Designing a nanobody against a LAGLIDADG homing endonuclease

The target is a homing endonuclease LAGLIDADG domain-containing protein from Calditrichota, possibly just one domain of it.

Target sequence: MTQEQKLQKLIALLESYNIPVKSDRGNFRGGLVRYRDAYYFYMNRKLDVDAKIRLIEREFKNWPLESEEGQRVLQQLLEQPVS

Starting nanobody, numbered sequentially along the chain: QVQLVETGGGLVQAGGSLRLSCAASGNISSFKILGWYRQAPGKQRELVAAILAKGVTVYADSVQGRFTISRDNAKNAVYLQMNSLTPEDTAVYFCNAANPASPISGKSYNYWGQGTQVTVSS

Computed backbone of the complex, before any changes:
Amino acid sequence: MTQEQKLQKLIALLESYNIPVKSDRGNFRGGLVRYRDAYYFYMNRKLDVDAKIRLIEREFKNWPLESEEGQRVLQQLLEQPVS
Amino acid sequence: QVQLVETGGGLVQAGGSLRLSCAASGNISSFKILGWYRQAPGKQRELVAAILAKGVTVYADSVQGRFTISRDNAKNAVYLQMNSLTPEDTAVYFCNAANPASPISGKSYNYWGQGTQVTVSS
């Protein structure tokens, strides 16, 4: 699995938790942003793939998943080799 | 409430194939995670395969390349195509449909089928 493929699977996991992922330009790295009654995950478009992966992994560590099913999917993605 | 019913299990020789089906009584298009799990005797239930948002799939390492998860929203069904089966694949297979909670608050919904036995003989 390539780093780009890993990134897309992590994005899909965030979206499965009802957290839309947005890429945008600006003076920020990114992270989870609350707006009204929803959360969005923003990533600076200039981050490389590895930096985007680390940003998402950091957020999952800061917000432990309450669902055991989501935890198992996350652990599987974190353990898959990068080709 | 959603009920999930697995079919397609049975006895098969090593190297053979099976296709599991999971029929839902309700609309599966509203679920964010669909999956297959399995539990062998004396072992914990483990993830086999999942479909995430936008149809993105995840597989356990032990089944990668041999199993394929798919869904058919029109039929309210989830499938698991299992090829090149080995005795280590012997387990009860469970279908799962979930809407996990977000970091804000929200109810998670999690439905399991009753399971179907898959037995792979050597």

All structures and binding outcomes here are computed predictions, not measurements.

Trial 1. Could I33Q and I104L weaken the interaction with the target? Result: Unlikely; predicted binding stays similar. In CDR1, Ile33 rests on target Ser16, whereas Gln33 only brushes nearby residues. In CDR3, Ile104 lies against target Arg34, Asp37, Ala38 and Tyr39, and Leu104 keeps only Tyr39. A new backbone hydrogen bond from binder Pro100 to target Asn18 may offset these losses. The starting design remains the template, the best design so far.

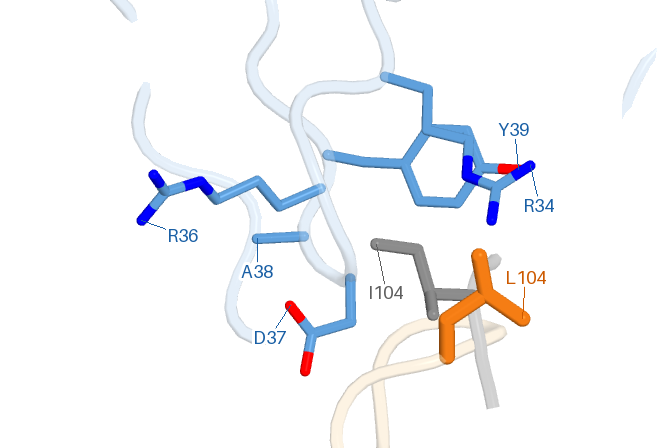
I104L near target Arg34, Asp37, Ala38 and Tyr39, with the old side chain gray, the new one orange and target residues blue. These views use one predicted model apiece and draw its polar contacts as dashes; the description keeps to bonds found in a majority of the models.

Trial 2. Suppose I33L and V58I are introduced. What happens to binding? Result: It is predicted to improve. Leu33 gives up target Ser16 and only grazes Gly70 and Val73. In CDR2, Ile58 keeps valine's contacts with target Gln76 and Leu77 but loses Val73. The gains come elsewhere: binder Lys32 meets target Asn18, Leu47 meets Gln76, and Trp112 hydrogen-bonds to Glu69. Neither substitution can be credited alone, and both enter the template.

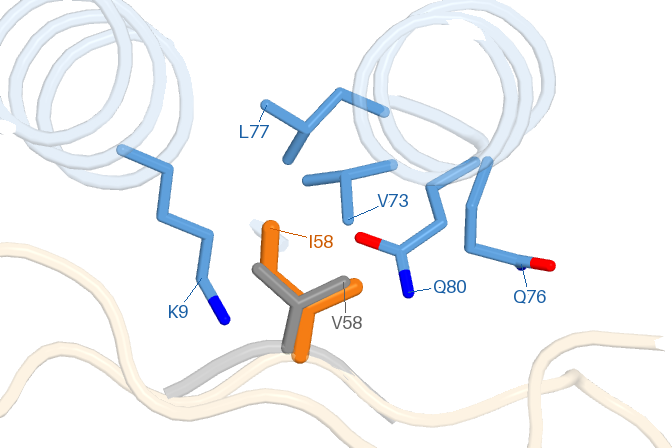
V58I near target Val73, Gln76 and Leu77.

Trial 3. Is the N96K version a better binder than the template? Result: Yes, it is predicted to be better. Asn96 in CDR3 hardly reaches target Glu69, while the longer, positively charged lysine forms a salt bridge with it. Binder Tyr37 adds a hydrogen bond to the same glutamate. Better pairing of this acid plausibly outweighs the packing lost at target Gln76, and Lys96 is carried forward.

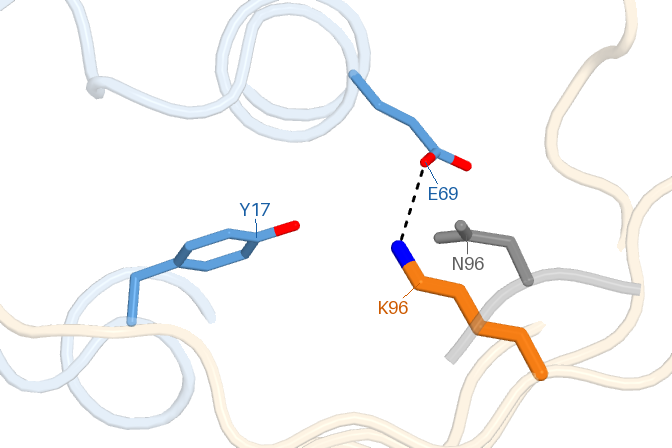
N96K near target Tyr17 and Glu69.

Trial 4. True or false: the A98F variant binds less tightly than the template. Result: False; it is predicted to bind more tightly. Ala98 in CDR3 has no lasting contact, but phenylalanine reaches target Tyr17, a natural partner for an aromatic ring. The loop also gains a backbone hydrogen bond from Ala101 to target Glu66, while losing one to Asn18 and some packing on Ala38 and Tyr39. Phe98 joins the template.

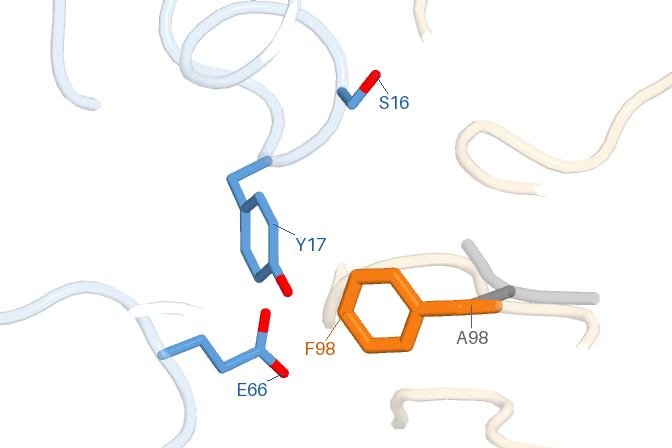
A98F near target Ser16, Tyr17 and Glu66.

Trial 5. Do L52E and P103G make the binder stick better? Result: No, predicted binding is far worse. In the template, Leu52 in CDR2 covers target Ala12 and Leu13, and Pro103 in CDR3 touches Asp37. The variant yields no reliable bound structure, so its contacts are unknown. A charge on a nonpolar patch or a floppier loop could each be responsible. The template stands.

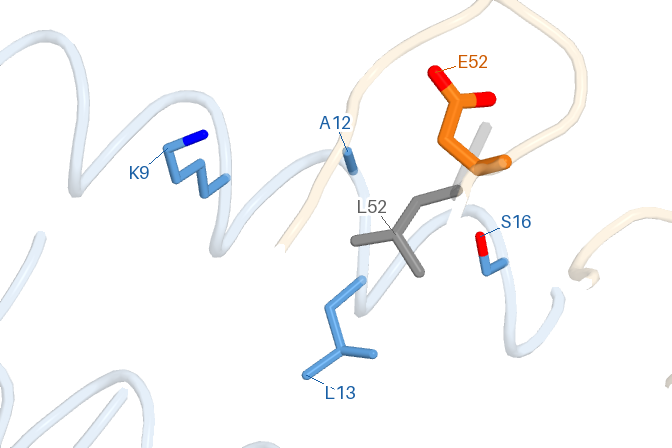
L52E, with the variant laid onto the earlier design's pose, near target Lys9, Ala12, Leu13 and Ser16.

Trial 6. What is the verdict on L52T with K96N? Result: Strongly detrimental in the prediction. The small, polar Thr52 loses leucine's packing on target Ala12 and Leu13, and Asn96 gives up the Glu69 salt bridge. The binder shifts, breaking the backbone hydrogen bonds from Lys32 and Ala53 to target Ser16. Two useful contacts seem to go at once, and neither substitution is kept.

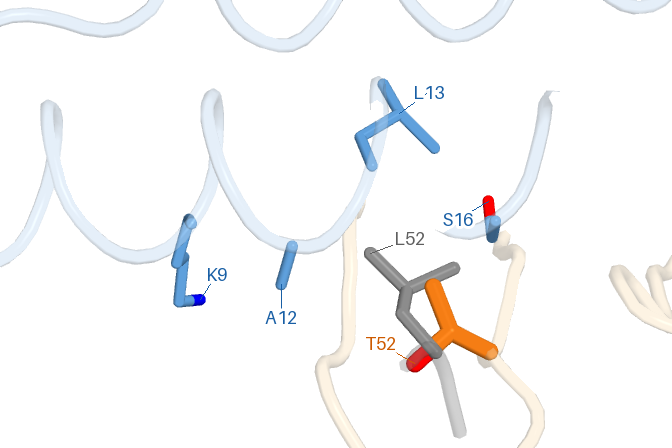
L52T near target Lys9, Ala12, Leu13 and Ser16.

Trial 7. Could P100N weaken the interaction? Result: Yes, it is predicted to weaken it greatly. Pro100 in CDR3 sits against target Tyr17 and Asn18, which asparagine only skims. The neighboring Ala101 also loses its backbone hydrogen bond to target Glu66. Proline's rigid ring probably provides both a packing surface and the right loop shape, and it stays.

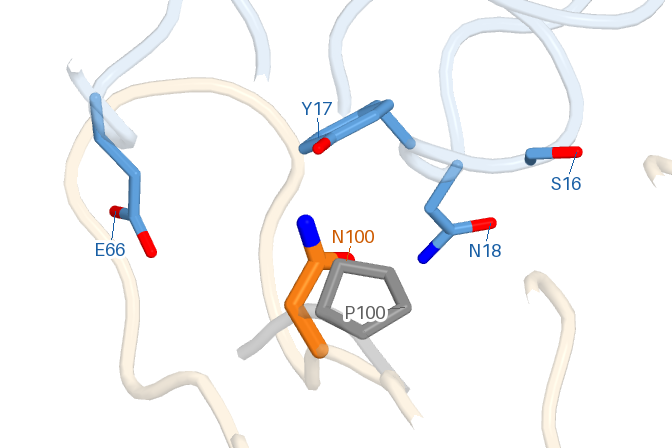
P100N near target Ser16, Tyr17, Asn18 and Glu66.

Trial 8. Suppose V56L and K96R are introduced. What happens to binding? Result: It is predicted to weaken sharply. Val56 in CDR2 fits against target Lys9 and Ala12, and Lys96 pairs with Glu69. Both replacements preserve the chemistry while adding bulk, yet no dependable pose emerges. Crowding is possible, but there are no contacts to show it or to divide the blame. Both are dropped.

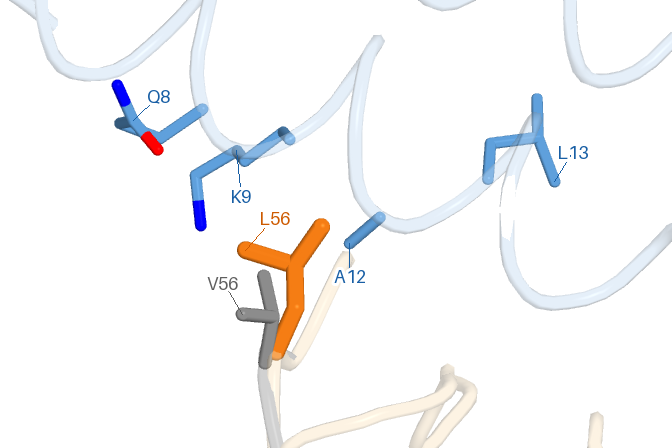
V56L, with the variant laid onto the earlier design's pose, near target Gln8, Lys9, Ala12 and Leu13.

Trial 9. Is the N110S version a better binder than the template? Result: No, it is predicted to be poorer. Asn110 in CDR3 lightly touches target Glu69, and the shorter serine makes no persistent contact. Framework Trp112 also loses its packing on Glu69, so the asparagine may help arrange the residues around that acid. Asn110 is retained.

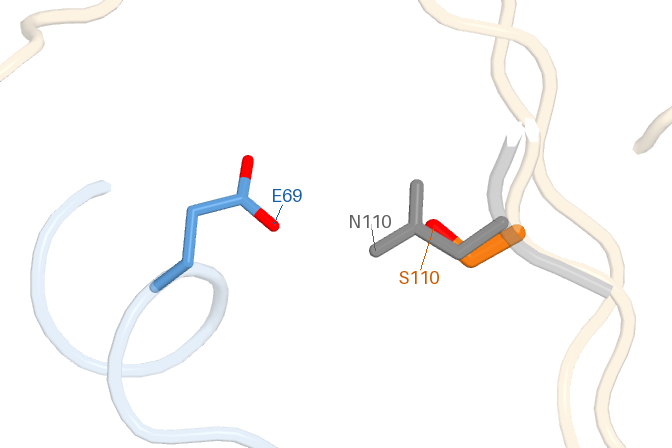
N110S near target Glu69.

Trial 10. True or false: the A101E variant binds less tightly than the template. Result: True, according to the prediction. The backbone of Ala101 in CDR3 hydrogen-bonds to target Glu66; with glutamate here, it bonds to Asn18 instead. Repulsion between the two acids may push the loop away from Glu66. The template keeps alanine.

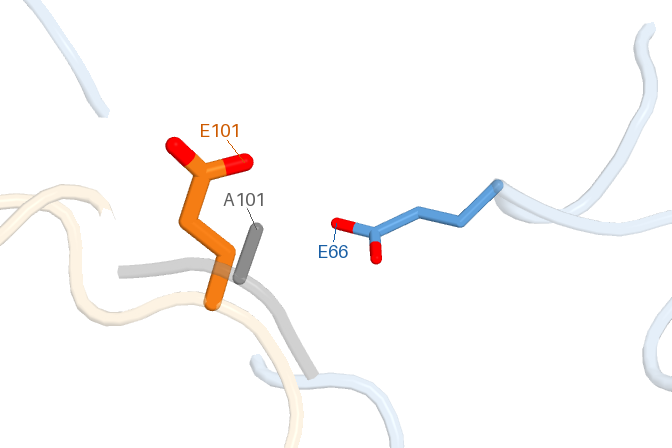
A101E near target Glu66.

Trial 11. Do L52F and P100L make the binder stick better? Result: No, predicted binding is much worse. Phe52 touches target Ala12, Ser16 and Leu77 but leaves Leu13. Leu100 trades Asn18 for Ser16 and Gly70, keeps Tyr17 and forms a backbone hydrogen bond with Ser16. The pose moves, however, and binder Lys32 loses its own bond to Ser16. The larger side chains seem to gain contacts at the expense of the overall fit, and neither is kept.

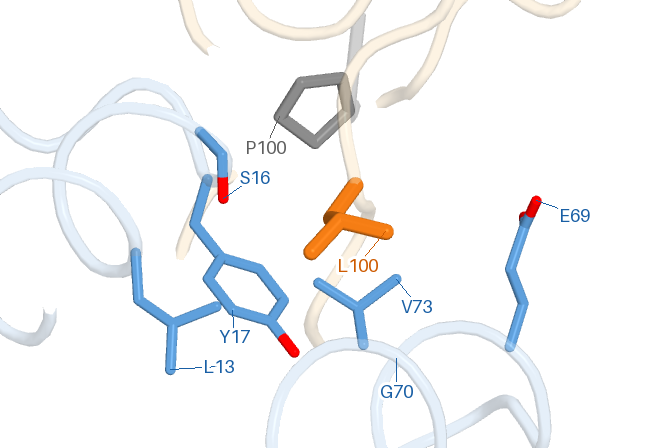
P100L, with the old binder laid onto the new pose, near target Ser16, Tyr17 and Gly70.

Trial 12. What is the verdict on F98I? Result: Predicted to be highly detrimental. Isoleucine still touches target Tyr17, but binder Pro100 loses Tyr17 and Asn18, and Ala101 loses its bond to Glu66. The flat ring apparently supports the surrounding loop in a way that a branched side chain cannot. Phe98 stays.

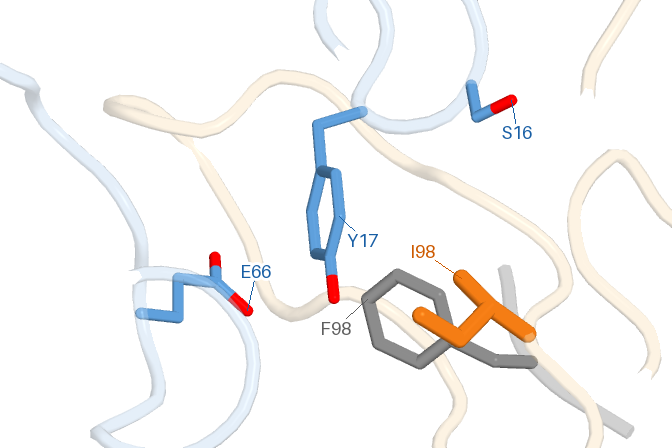
F98I near target Ser16, Tyr17 and Glu66.

Trial 13. Could A53V and S102Y weaken the interaction? Result: Unlikely; they are predicted to strengthen it. In CDR2, Val53 keeps alanine's contact with target Glu15 and backbone hydrogen bond to Ser16, and adds packing on Ala12 and Ser16. In CDR3, Tyr102 reaches target Asn18, where serine had no stable contact. Binder Pro100 and Ile104 gain backbone hydrogen bonds to Asn18 and Asp37, respectively. Either larger side chain may fill unused space, and both enter the template.

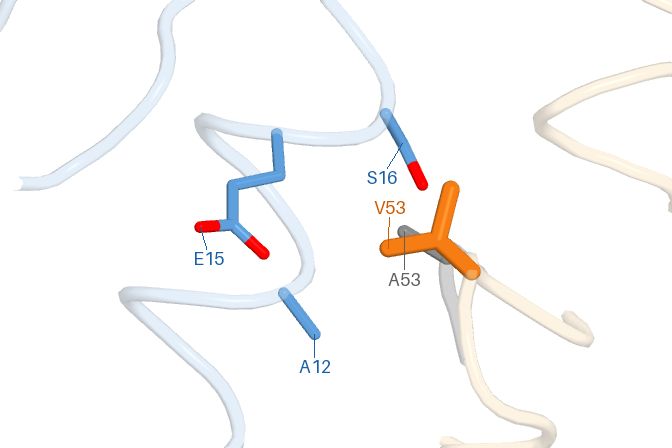
A53V near target Ala12, Glu15 and Ser16.

Trial 14. Suppose L52T is introduced alone. What happens to binding? Result: It is predicted to fall steeply. Leu52 now spans target Ala12, Leu13 and Ser16, while threonine reaches only Ala12. Binder Ile58 picks up Leu13, but Lys32 loses its hydrogen bonds to Ser16 and Asn18. Leucine's nonpolar reach appears to seat CDR1 as well as CDR2, and it remains.

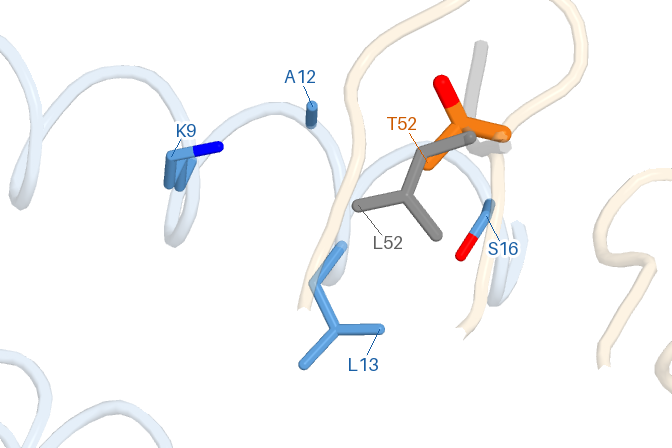
L52T near target Lys9, Ala12, Leu13 and Ser16.

Trial 15. Is the I58V version a better binder than the template? Result: No, it is predicted to be poorer. Both side chains touch target Lys9 and Leu77, so the local contacts do not explain the difference. Farther away, hydrogen bonds vanish from binder Tyr37 to target Glu69 and from Ala101 and Ser108 to Glu66. Isoleucine's extra carbon may subtly position the binder, and Ile58 is kept.

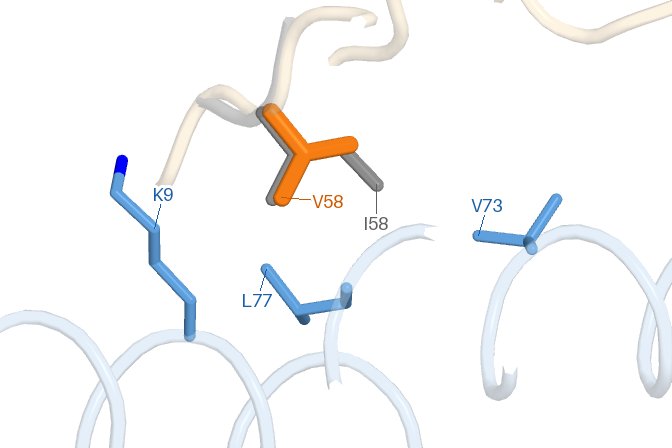
I58V near target Lys9, Val73 and Leu77.

Trial 16. True or false: the variant with L52V and S108K binds less tightly than the template. Result: True, and by a wide predicted margin. Val52 keeps target Ala12 and Ser16 but falls short of Leu13. In CDR3, Ser108 hydrogen-bonds to target Glu66, whereas Lys108 finds no steady partner despite its complementary charge. Either loss could matter, and the template is unchanged.

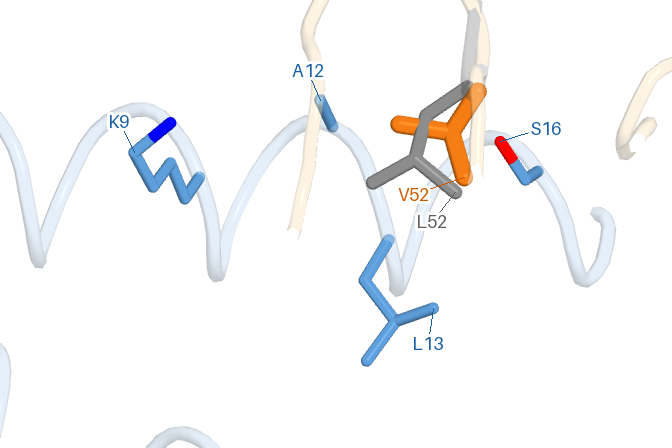
L52V near target Lys9, Ala12, Leu13 and Ser16.

Trial 17. Does K96Y make the binder stick better? Result: No, predicted binding stays roughly where it is. Tyrosine loses lysine's packing and salt bridge with target Glu69, and binder Tyr37 loses its hydrogen bond there. Framework Arg45, however, forms its own salt bridge with Glu69. That may compensate, suggesting that the acid can take its positive partner from more than one position. The template keeps Lys96.

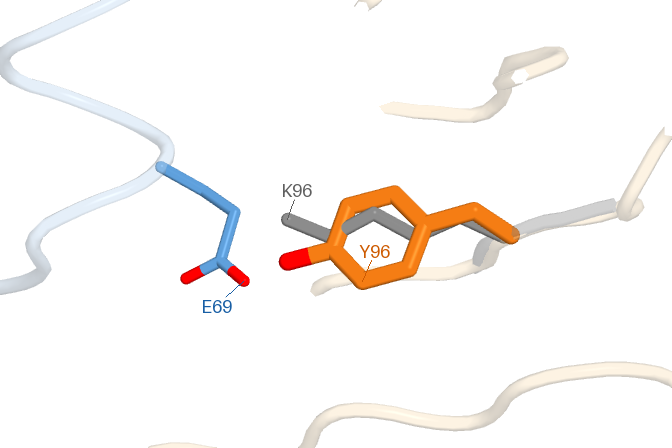
K96Y near target Glu69.

Trial 18. What is the verdict on K96H? Result: Detrimental in the prediction. Histidine still lies against target Glu69 but, being shorter and mostly uncharged, forms no salt bridge. Binder Arg45 bonds to target Arg72 through the backbone and supplies no replacement. Leaving Glu69 without a positive partner is a plausible cause, and Lys96 stays.

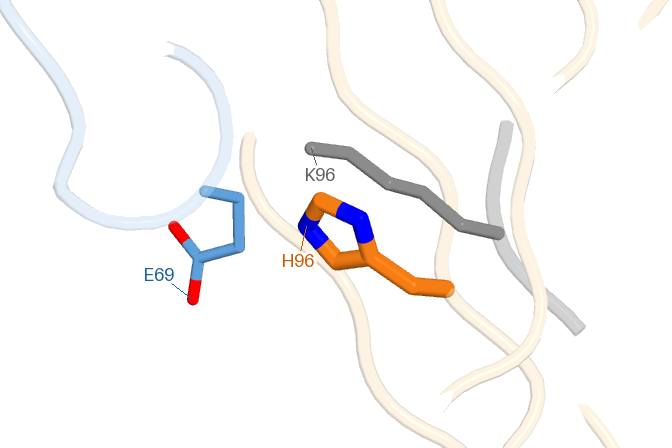
K96H near target Glu69.

The best design overall comes from trial 13. It carries I33L, A53V, V58I, N96K, A98F and S102Y, has a confidently modelled interface, and is predicted to bind far better than the starting nanobody.

Final sequence: QVQLVETGGGLVQAGGSLRLSCAASGNISSFKLLGWYRQAPGKQRELVAAILVKGVTIYADSVQGRFTISRDNAKNAVYLQMNSLTPEDTAVYFCKAFNPAYPISGKSYNYWGQGTQVTVSS

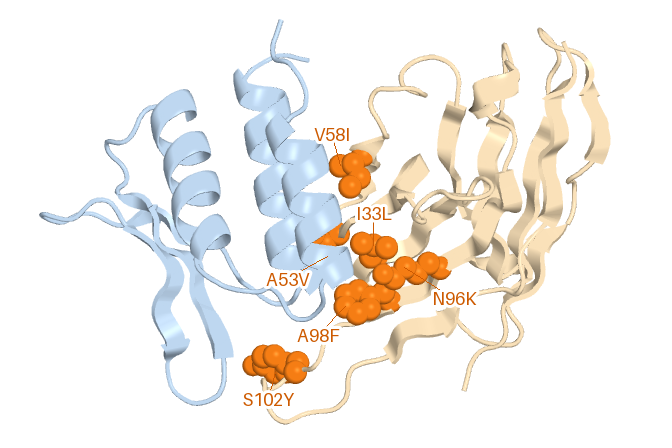
The whole final complex, with the target pale blue, the binder pale orange and the side chains that differ from the start as orange spheres.

Against the target helix running from Lys9 to Ser16, the predictions favor closely fitted nonpolar side chains in CDR2. Leucine suits binder position 52, where every variant with a replacement fares far worse, though only threonine is tested alone. Valines at 53 and 56 lie beside it, and isoleucine is preferred to valine at 58. Binder Lys32 adds hydrogen bonds to target Ser16 and Asn18, and Lys54 pairs with Glu15.

Around target Tyr17 and Asn18, the predictions favor an aromatic ring at binder position 98 and proline at 100. Tyr102, whose benefit is not separated from that of Val53, also covers Asn18, and Ile104 extends the interface to target Arg34 and Asp37 through Tyr39. Target Glu69 appears to want a positive partner, here Lys96, with Tyr37, Asn110 and Trp112 nearby, while Glu66 takes hydrogen bonds from Ser108 and the Ala101 backbone.

The predictions argue against shrinking Leu52, replacing Phe98 with a branched side chain, giving up Pro100, shortening Asn110, placing an acid near target Glu66, or leaving Glu69 without a countercharge.